# Mutating a minibinder against phosphopantetheine adenylyltransferase

The target is bacterial phosphopantetheine adenylyltransferase.

Target sequence: MIALYPGSFDPITLGHLDVIERASRLFSKVIVAVLKNPNKTPLFSPEQRQAQISLSTAHLKNVEVDTFSGLTVAYARQRGAKVIVRGLRVLSDFDVELQMAHTNKLLAPELETLFLATASEHSFVSSSLVKEVAKLGGPIDHLVPAPVIRDLRERFPLA

Starting binder: MRRYRILKFPAEDGEDILILYFSNPDHYEDFAEILRKFFADNGDDERLERALRELEEAAEAFR

Computed backbone of the complex, before any changes:
């Protein structure tokens, strides 16, 4: 069974990597799909984000990385994915994720949504938090995979 | 769209939680396979048996 993990991944965080690793144990193939969002200027290009994710997941044989635009369910059908995977944080945006799952079911009744969440004593790091800490020159080694550390320090050099 | 369930399956240590939006009984076998894999790494046979019963009960409720 093929799973799709869609997101902006700008950049990928250790929270995202945890979801990818857990999904890789559940599915025969996981497609990590970088969404091209025309309404925002991302910190990293889609190609940079794809490279960051590929380097960070090189240890996982059943993980493929791609970019897409448009409806997530249309891309899922194109790739033969049956499940959309989402991560949930402790301070949840679950109402938003549930609304998205309802919408996806209406558009593509054959697709399922599966959420991977951690207990309250564990939390995901957000890309927004990472960007803010990096801009301020704070420590990022425990927030993102090693390829992203390099790219953030190039973008925001330490003084 | 009133007919869905949110099924929660915590691992033994409670750190990993699998949450399923379940609305289609035709997908029972697909999710049963996922649960077998999830509990092979994270739990024991008793948790798997309870999870499969919960999934089966949800599928029966929609038929």
């Amino acid at each position: 069974m093929i799973a799709l993990y869609p997101g902006s991944f700008d950049p990928i965080t250790l929270g995202h990597l945890d979801v990818i690793e857990r999904a890789s144990r559940l599915f025969s193939k996981v497609i990590v799909a970088v969404l091209k969002n025309p309404n925002k200027t991302p910190l990293f290009s889609p190609e940079q984000r794809q490279a960051q994710i590929s380097l960070s997941t090189a240890h996982l044989k059943n993980v493929e990385v791609d970019t897409f635009s448009g409806l997530t369910v249309a891309y899922a059908r194109q790739r033969g994915a049956k499940v959309i995977v989402r991560g949930l944080r402790v301070l949840s945006d679950f109402d938003v994720e549930l609304q998205m799952a309802h919408t996806n079911k209406l558009l593509a009744p054959e697709l399922e949504t599966l959420f991977l969440a951690t207990a309250s004593e564990h939390s995901f790091v957000s890309s927004s938090l990472v960007k803010e800490v990096a801009k301020l020159g704070g420590p990022i080694d425990h927030l993102v995979p090693a390829p992203v550390i390099r790219d953030l320090r190039e973008r925001f050099p330490l003084a | 769209m009133r007919r869905y369930r949110i099924l929660k399956f915590p691992a033994e240590d409670g750190e990993d939680i699998l949450i399923l939006y379940f609305s289609n009984p035709d997908h029972y076998e697909d999710f049963a396979e996922i649960l077998r894999k999830f509990f092979a790494d994270n739990g024991d046979d008793e948790r798997l048996e309870r999870a499969l019963r919960e999934l089966e009960e949800a599928a029966e409720a929609f038929r």

Every structure and outcome here is a computed prediction, untested by experiment.

## 1. p.Asp30Glu and p.Phe31Ile

The starting binder is the first template, the design a variant has to beat. On its helix, Asp30 touches target Met1 and forms a salt bridge with target Lys82, while Phe31 rests against target Glu112.

Predicted binding is essentially unchanged, so the template stays. Glu30 keeps the Met1 contact without the salt bridge, and Ile31 only grazes Glu112, suggesting that neither original interaction is decisive.

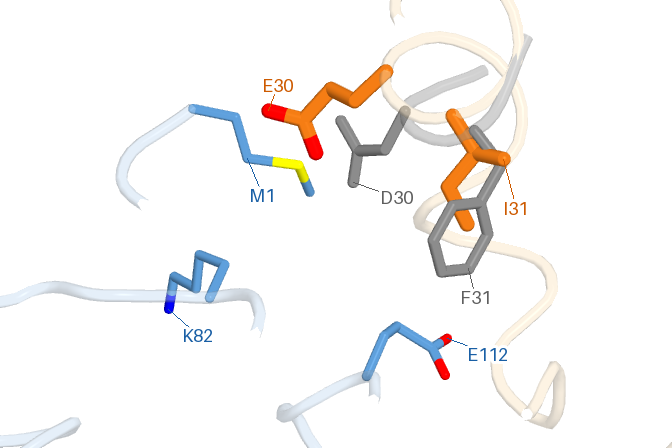
p.Asp30Glu and p.Phe31Ile, with old side chains in gray, new ones in orange, and target Met1, Lys82 and Glu112 in blue. In every panel, a dashed line is a polar contact in that particular model; a bond that most other predictions lack is treated as absent in the text.

## 2. p.Asn24Lys

Asn24, in a binder loop, just brushes target Pro109 and Glu112. The mutant's modelled binding is preserved, and the template is kept.

Lys24 meets target Glu110 and makes a backbone hydrogen bond to Glu112, but binder His27 lets go of Glu110. Gain and loss may cancel.

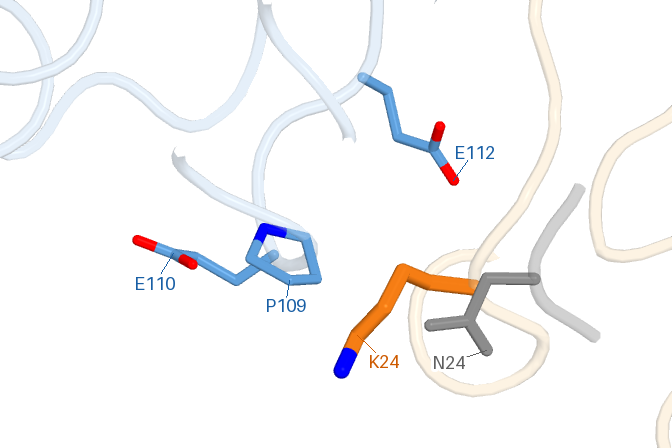
p.Asn24Lys beside target Pro109, Glu110 and Glu112.

## 3. p.Glu15Tyr and p.Phe38Leu

Binder loop residue Glu15 pairs its backbone with target Ala119, close to the like charge of target Glu121. Phe38, on the helix, leans on target Leu26.

These mutations are expected to weaken binding and are dropped. Tyr15 finds no lasting contact and Leu38 scarcely reaches Leu26. Those losses probably outweigh any relief from charge repulsion.

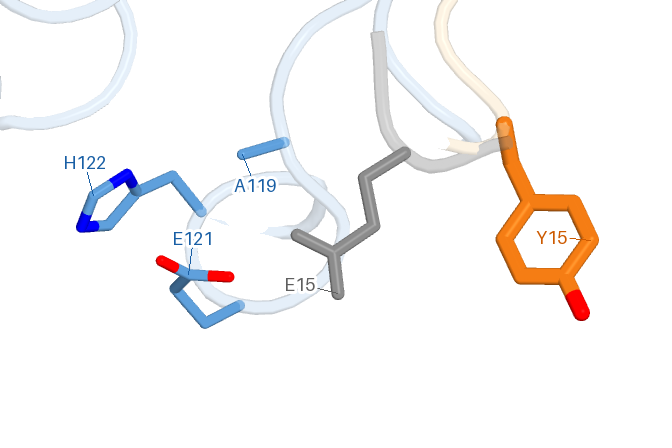
p.Glu15Tyr with target Ala119, Glu121 and His122.

## 4. p.Glu15Lys and p.Ile34Val

Binder Glu15, beside target Ala119 and Glu121, has its charge reversed. Helix residue Ile34, which touches target Met1, Leu26, Phe27 and Leu114, is shortened.

The prediction is improved binding, and this variant becomes the template. Lys15 keeps the Ala119 bond and adds a backbone hydrogen bond to target Thr118, while Val34 retains only Leu26 and Phe27. Removing repulsion while keeping the backbone pairing could explain the gain, though neither mutation is tested alone.

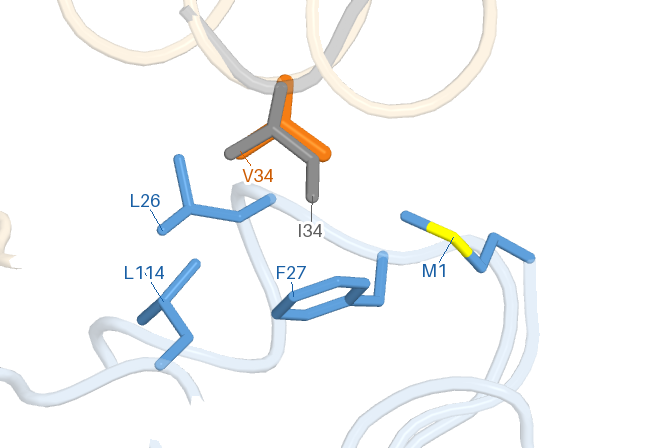
p.Ile34Val among target Met1, Leu26, Phe27 and Leu114.

## 5. p.Tyr21Gln

Tyr21, on the binder's second strand, pairs its backbone with target Thr113. Its ring lies against that residue and the target helix at Leu98, Ala101, His102 and Lys105, with a hydrogen bond to His102.

The mutant shows enhanced binding in the model and takes over as template. Gln21 gives up Leu98 and His102, but hydrogen bonds to the backbones of Ala101 and Thr113 and to the Thr113 side chain. An amide can both donate and accept hydrogen bonds, which may suit this junction of helix and strand better than a bulky ring.

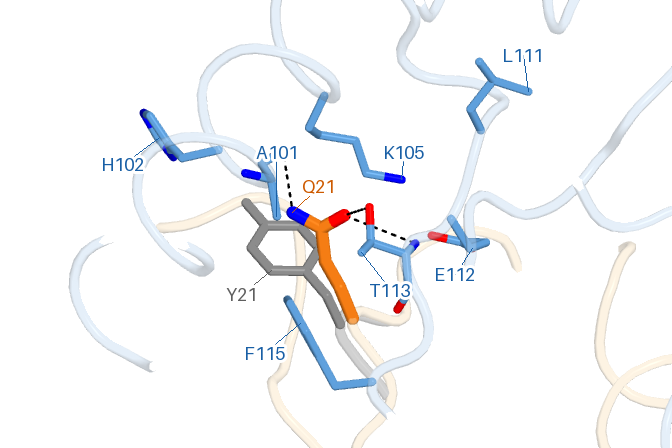
p.Tyr21Gln with target residues including Ala101, His102, Lys105 and Thr113.

## 6. p.Ile6Met and p.Leu18Phe

Ile6, on the binder's first strand, touches target Leu98, and Leu18, on the second, touches target Leu114. The pair is expected to weaken binding sharply and is discarded.

Met6 additionally reaches target Phe115, and Phe18 target Leu26, yet binder Lys15 and Asp16 lose their hydrogen bonds to target Ala119 and Thr118. The added bulk may pry that end of the strand loose.

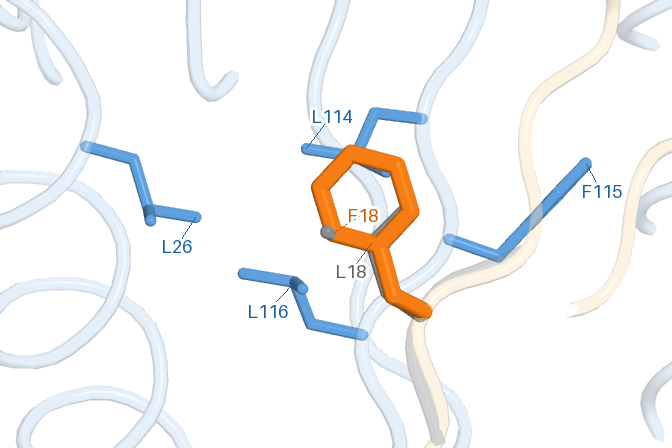
p.Leu18Phe near target Leu26, Leu114, Phe115 and Leu116.

## 7. p.Arg2Pro

Arg2, in the binder's N-terminal loop, has no consistent partner on the target. Computed binding improves, making this the new template.

Pro2 settles against target Lys105 and Leu106. Its compact ring probably supplies a nonpolar contact while stiffening a loose chain end.

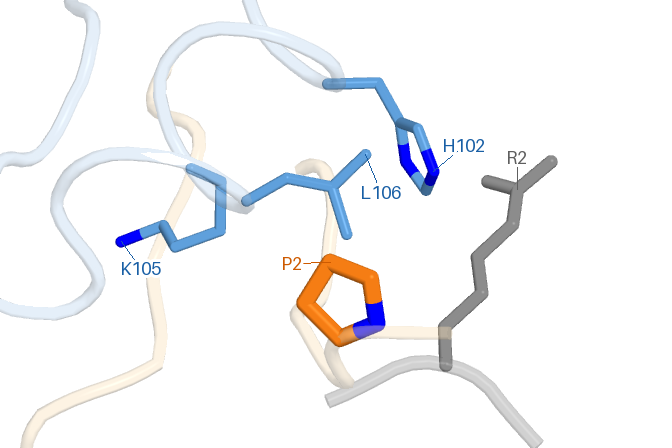
p.Arg2Pro by target His102, Lys105 and Leu106, with the old binder laid onto the new pose.

## 8. p.Phe31Ile

Binder Phe31 now contacts target Met1, Val83 and Glu112. Predicted binding is preserved in the mutant, and the template keeps its phenylalanine.

Ile31 holds only Met1, but binder His27 picks up contacts with Met1 and Glu112, including a hydrogen bond to the latter. This neighbor may compensate for the missing ring.

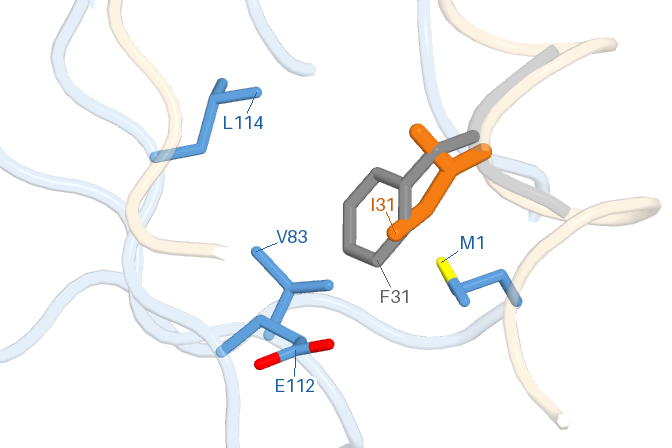
p.Phe31Ile with target Met1, Val83, Glu112 and Leu114.

## 9. p.Asn24Asp and p.Lys37Arg

In the template, Asn24 makes a backbone hydrogen bond to target Glu112, and helix residue Lys37 lies against target Leu26. These mutations are expected to weaken binding greatly and are not kept.

The variant cannot be placed reliably on the target, so contacts offer no explanation. Repulsion between Asp24 and target Glu110 and Glu112 is one possibility, but Arg37 could also be responsible.

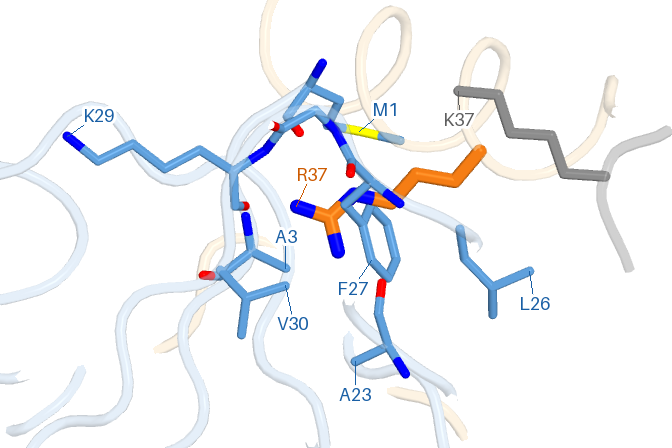
p.Lys37Arg near target Leu26 and Phe27, with the variant laid onto the template's pose.

## 10. p.Leu20Ile and p.Gln21Leu

Binder Leu20 sits against target Leu114, next to Gln21 and its hydrogen bonds to target Ala101 and Thr113. The prediction is much weaker binding than the template, which stands.

The binder shifts: Ile20 meets target Leu98 and Phe115, Leu21 has no stable contact, and Pro2 leaves target Lys105. Leucine cannot replace the amide's hydrogen bonds, which may let the strand slip, although Ile20 could contribute.

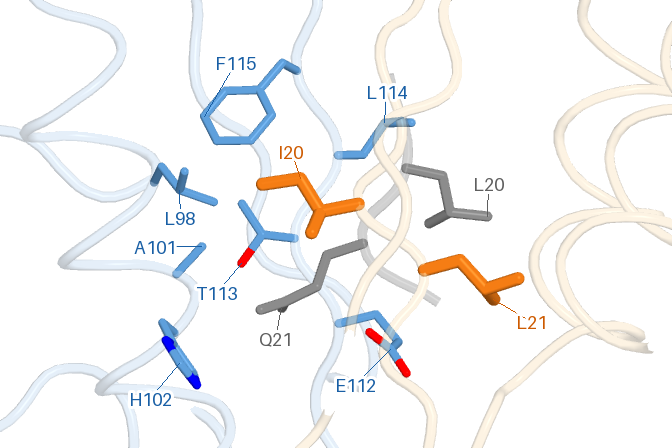
p.Leu20Ile and p.Gln21Leu with target Leu98, Ala101, Thr113, Leu114 and Phe115.

## 11. p.Gln21Asp and p.Phe31Val

Binder Gln21 bridges target Ala101 and Thr113, while Phe31 covers target Met1, Val83 and Glu112. This mutant's computed binding is greatly diminished, and it is set aside.

Asp21 keeps the backbone pairing and bonds to target His102 and Lys105, but the bridge is gone. Val31 loses steady contact altogether. Both side chains may simply be too short.

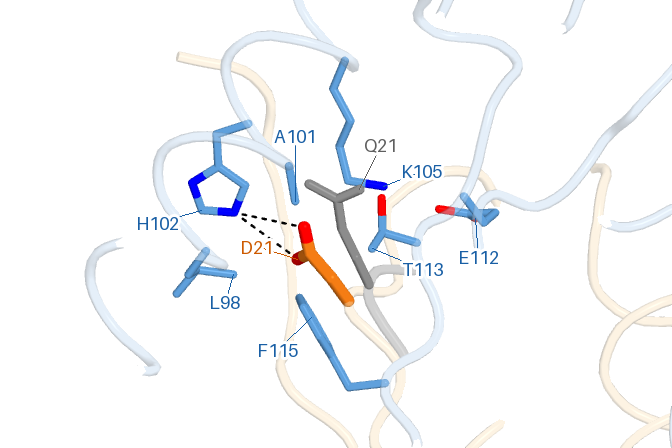
p.Gln21Asp amid target Leu98, Ala101, His102, Lys105 and Thr113.

## 12. p.Asp16Thr and p.Asp30Ser

Asp16, on the binder's second strand, forms a salt bridge with target Arg22 and a hydrogen bond with target Thr118. Binder Asp30 touches target Met1.

The pair is expected to weaken binding severely, so both aspartates stay. No dependable bound arrangement emerges to show why. Losing the Arg22 salt bridge is a plausible cause, but it cannot be separated from the change at position 30.

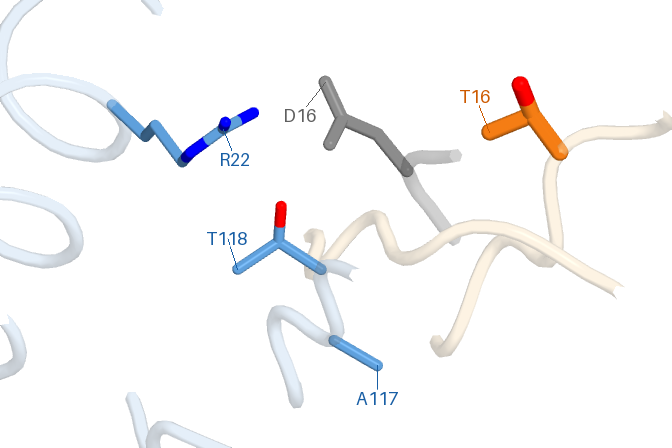
p.Asp16Thr by target Arg22, Ala117 and Thr118, with the variant laid onto the template's pose.

## 13. p.Ile17Leu and p.Gln21Glu

Binder Ile17 pairs its backbone with target Ala117, and the Gln21 side chain bonds to target Ala101 and Thr113. Predicted binding falls far below that of the template, which is retained.

Both positions keep their backbone pairing, but Glu21 loses the side-chain hydrogen bonds. Charged glutamate has glutamine's shape but cannot donate to backbone carbonyls, a likely problem here, though Leu17 may share the blame.

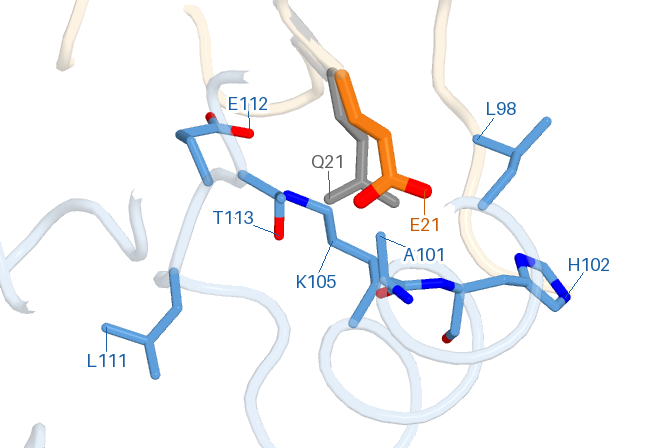
p.Gln21Glu with target residues including Ala101, Lys105 and Thr113.

## 14. p.Lys15Asp

Binder Lys15 holds target Ala119 backbone to backbone. Modelled binding is preserved in the mutant, and Lys15 stays in the template.

Asp15 makes the same bond. Since a negative charge is tolerated, the backbone pairing seems to matter more than charge, which cautions against crediting variant 4 to charge reversal alone.

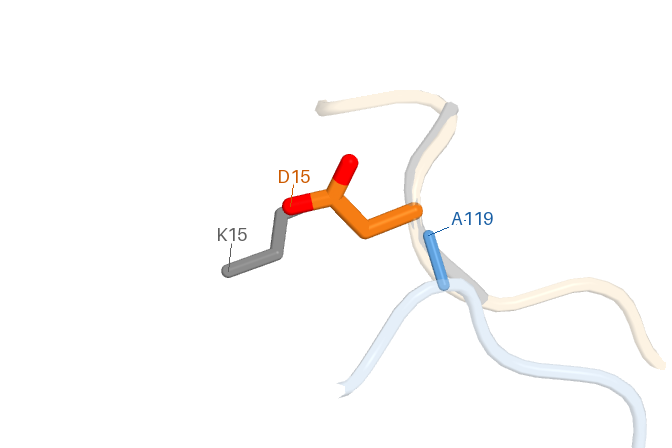
p.Lys15Asp beside target Ala119.

## 15. p.Gln21Val

This time binder Gln21, the link between target Ala101 and Thr113, changes alone. The mutation is expected to weaken binding and is not adopted.

Val21 keeps the backbone pairing and touches target Thr113 and Phe115, while binder Tyr4 loses its hydrogen bond to target His102. Valine suits strands, but its nonpolar contacts apparently cannot replace the amide's bonds.

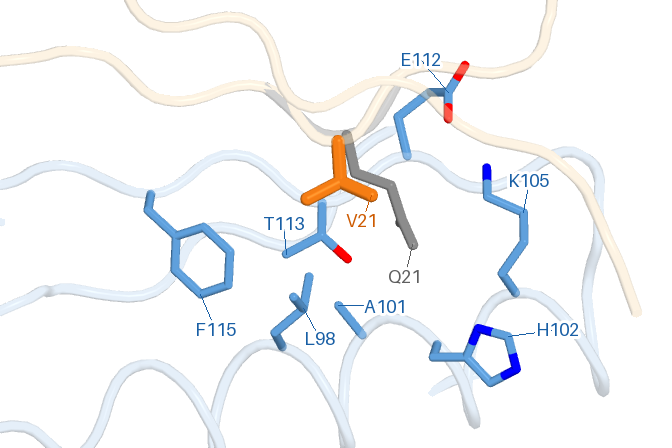
p.Gln21Val near target Ala101, His102, Thr113 and Phe115.

## 16. p.Ile17Leu and p.Leu20Pro

Both sites lie on the binder's second strand, where Ile17 pairs with target Ala117 and Leu20 touches target Leu114. The prediction is far weaker binding, and the template holds.

Leu17 now meets target Leu114 and Leu116, Pro20 meets target Thr113 and Phe115, and binder Asp16 takes over the Ala117 pairing. The strand appears to slip out of register, plausibly because proline lacks a backbone NH and fits sheets poorly.

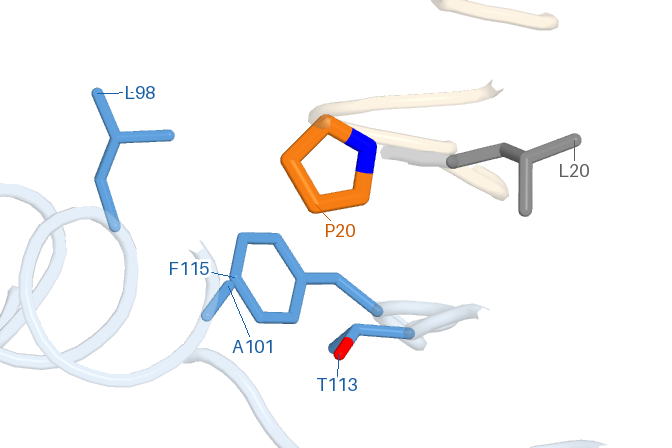
p.Leu20Pro with target Leu98, Ala101, Thr113 and Phe115, the old binder laid onto the new pose.

## 17. p.Gln21Tyr

Binder Gln21, bonded to target Ala101 and Thr113, reverts to the starting residue. The mutant's predicted binding is diminished, so glutamine stays.

Tyr21 regains target Leu98 and His102 but lacks the amide's bonds, and binder Leu20 loses target Leu114. As in variant 5, well-placed hydrogen bonds seem to count for more than broad contact.

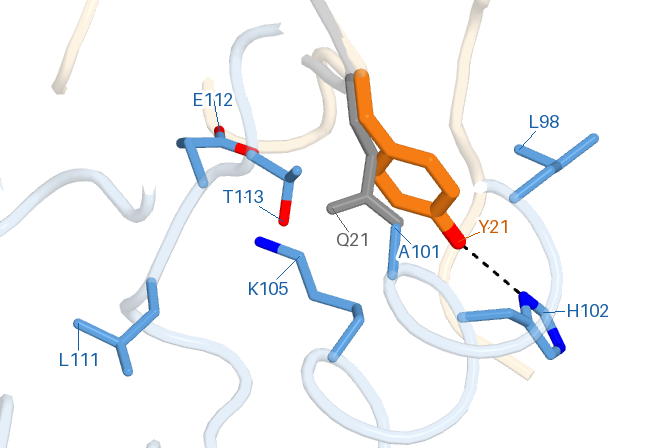
p.Gln21Tyr among target Leu98, Ala101, His102, Lys105 and Thr113.

## The best design and what the target wants

The best design is variant 7, which carries p.Arg2Pro, p.Glu15Lys, p.Tyr21Gln and p.Ile34Val. It is predicted to bind far better than the starting binder, with a confidently modelled interface.

Final binder: MPRYRILKFPAEDGKDILILQFSNPDHYEDFAEVLRKFFADNGDDERLERALRELEEAAEAFR

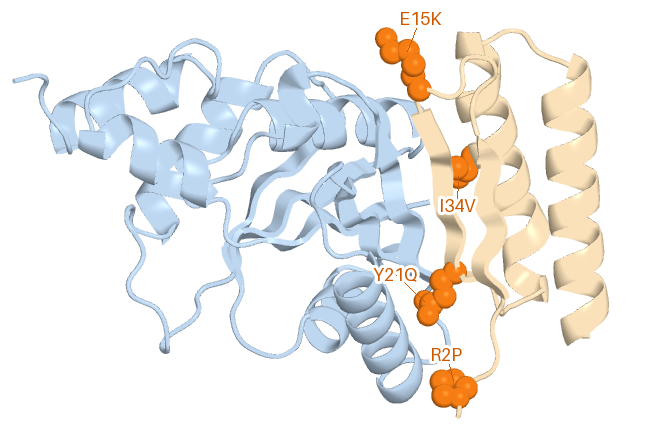
The final complex, with the target in pale blue, the binder in pale orange and the mutated side chains as orange spheres.

The predictions favor a binder that extends the target's sheet, with the backbones of binder residues 15, 17, 19 and 21 paired to target Ala119, Ala117, Phe115 and Thr113. The clearest side-chain preference is glutamine at 21, which ties target Ala101 to Thr113 and beats tyrosine and valine in direct comparisons.

Along that strand, the favored design has aliphatic side chains: Leu18 and Leu20 on target Leu114, and Ile19 on target Phe94 and Phe115. Binder Pro2, Tyr4 and Ile6 cover the target helix from Leu98 to Leu106, and Val34 meets target Leu26 and Phe27. Acidic Asp16 and Asp41 pair with target Arg22 and Arg25. There is some latitude, with aspartate tolerated at binder position 15, lysine at 24 and isoleucine at 31.

The predictions argue against replacing the amide at 21. With less certainty, because these mutations came in pairs, they also disfavor proline in the pairing strand, extra bulk at 6 and 18, removing the acids at 16 and 30, and combining Asp24 with Arg37. Above all, they favor keeping the strand in register with its hydrogen bonds intact.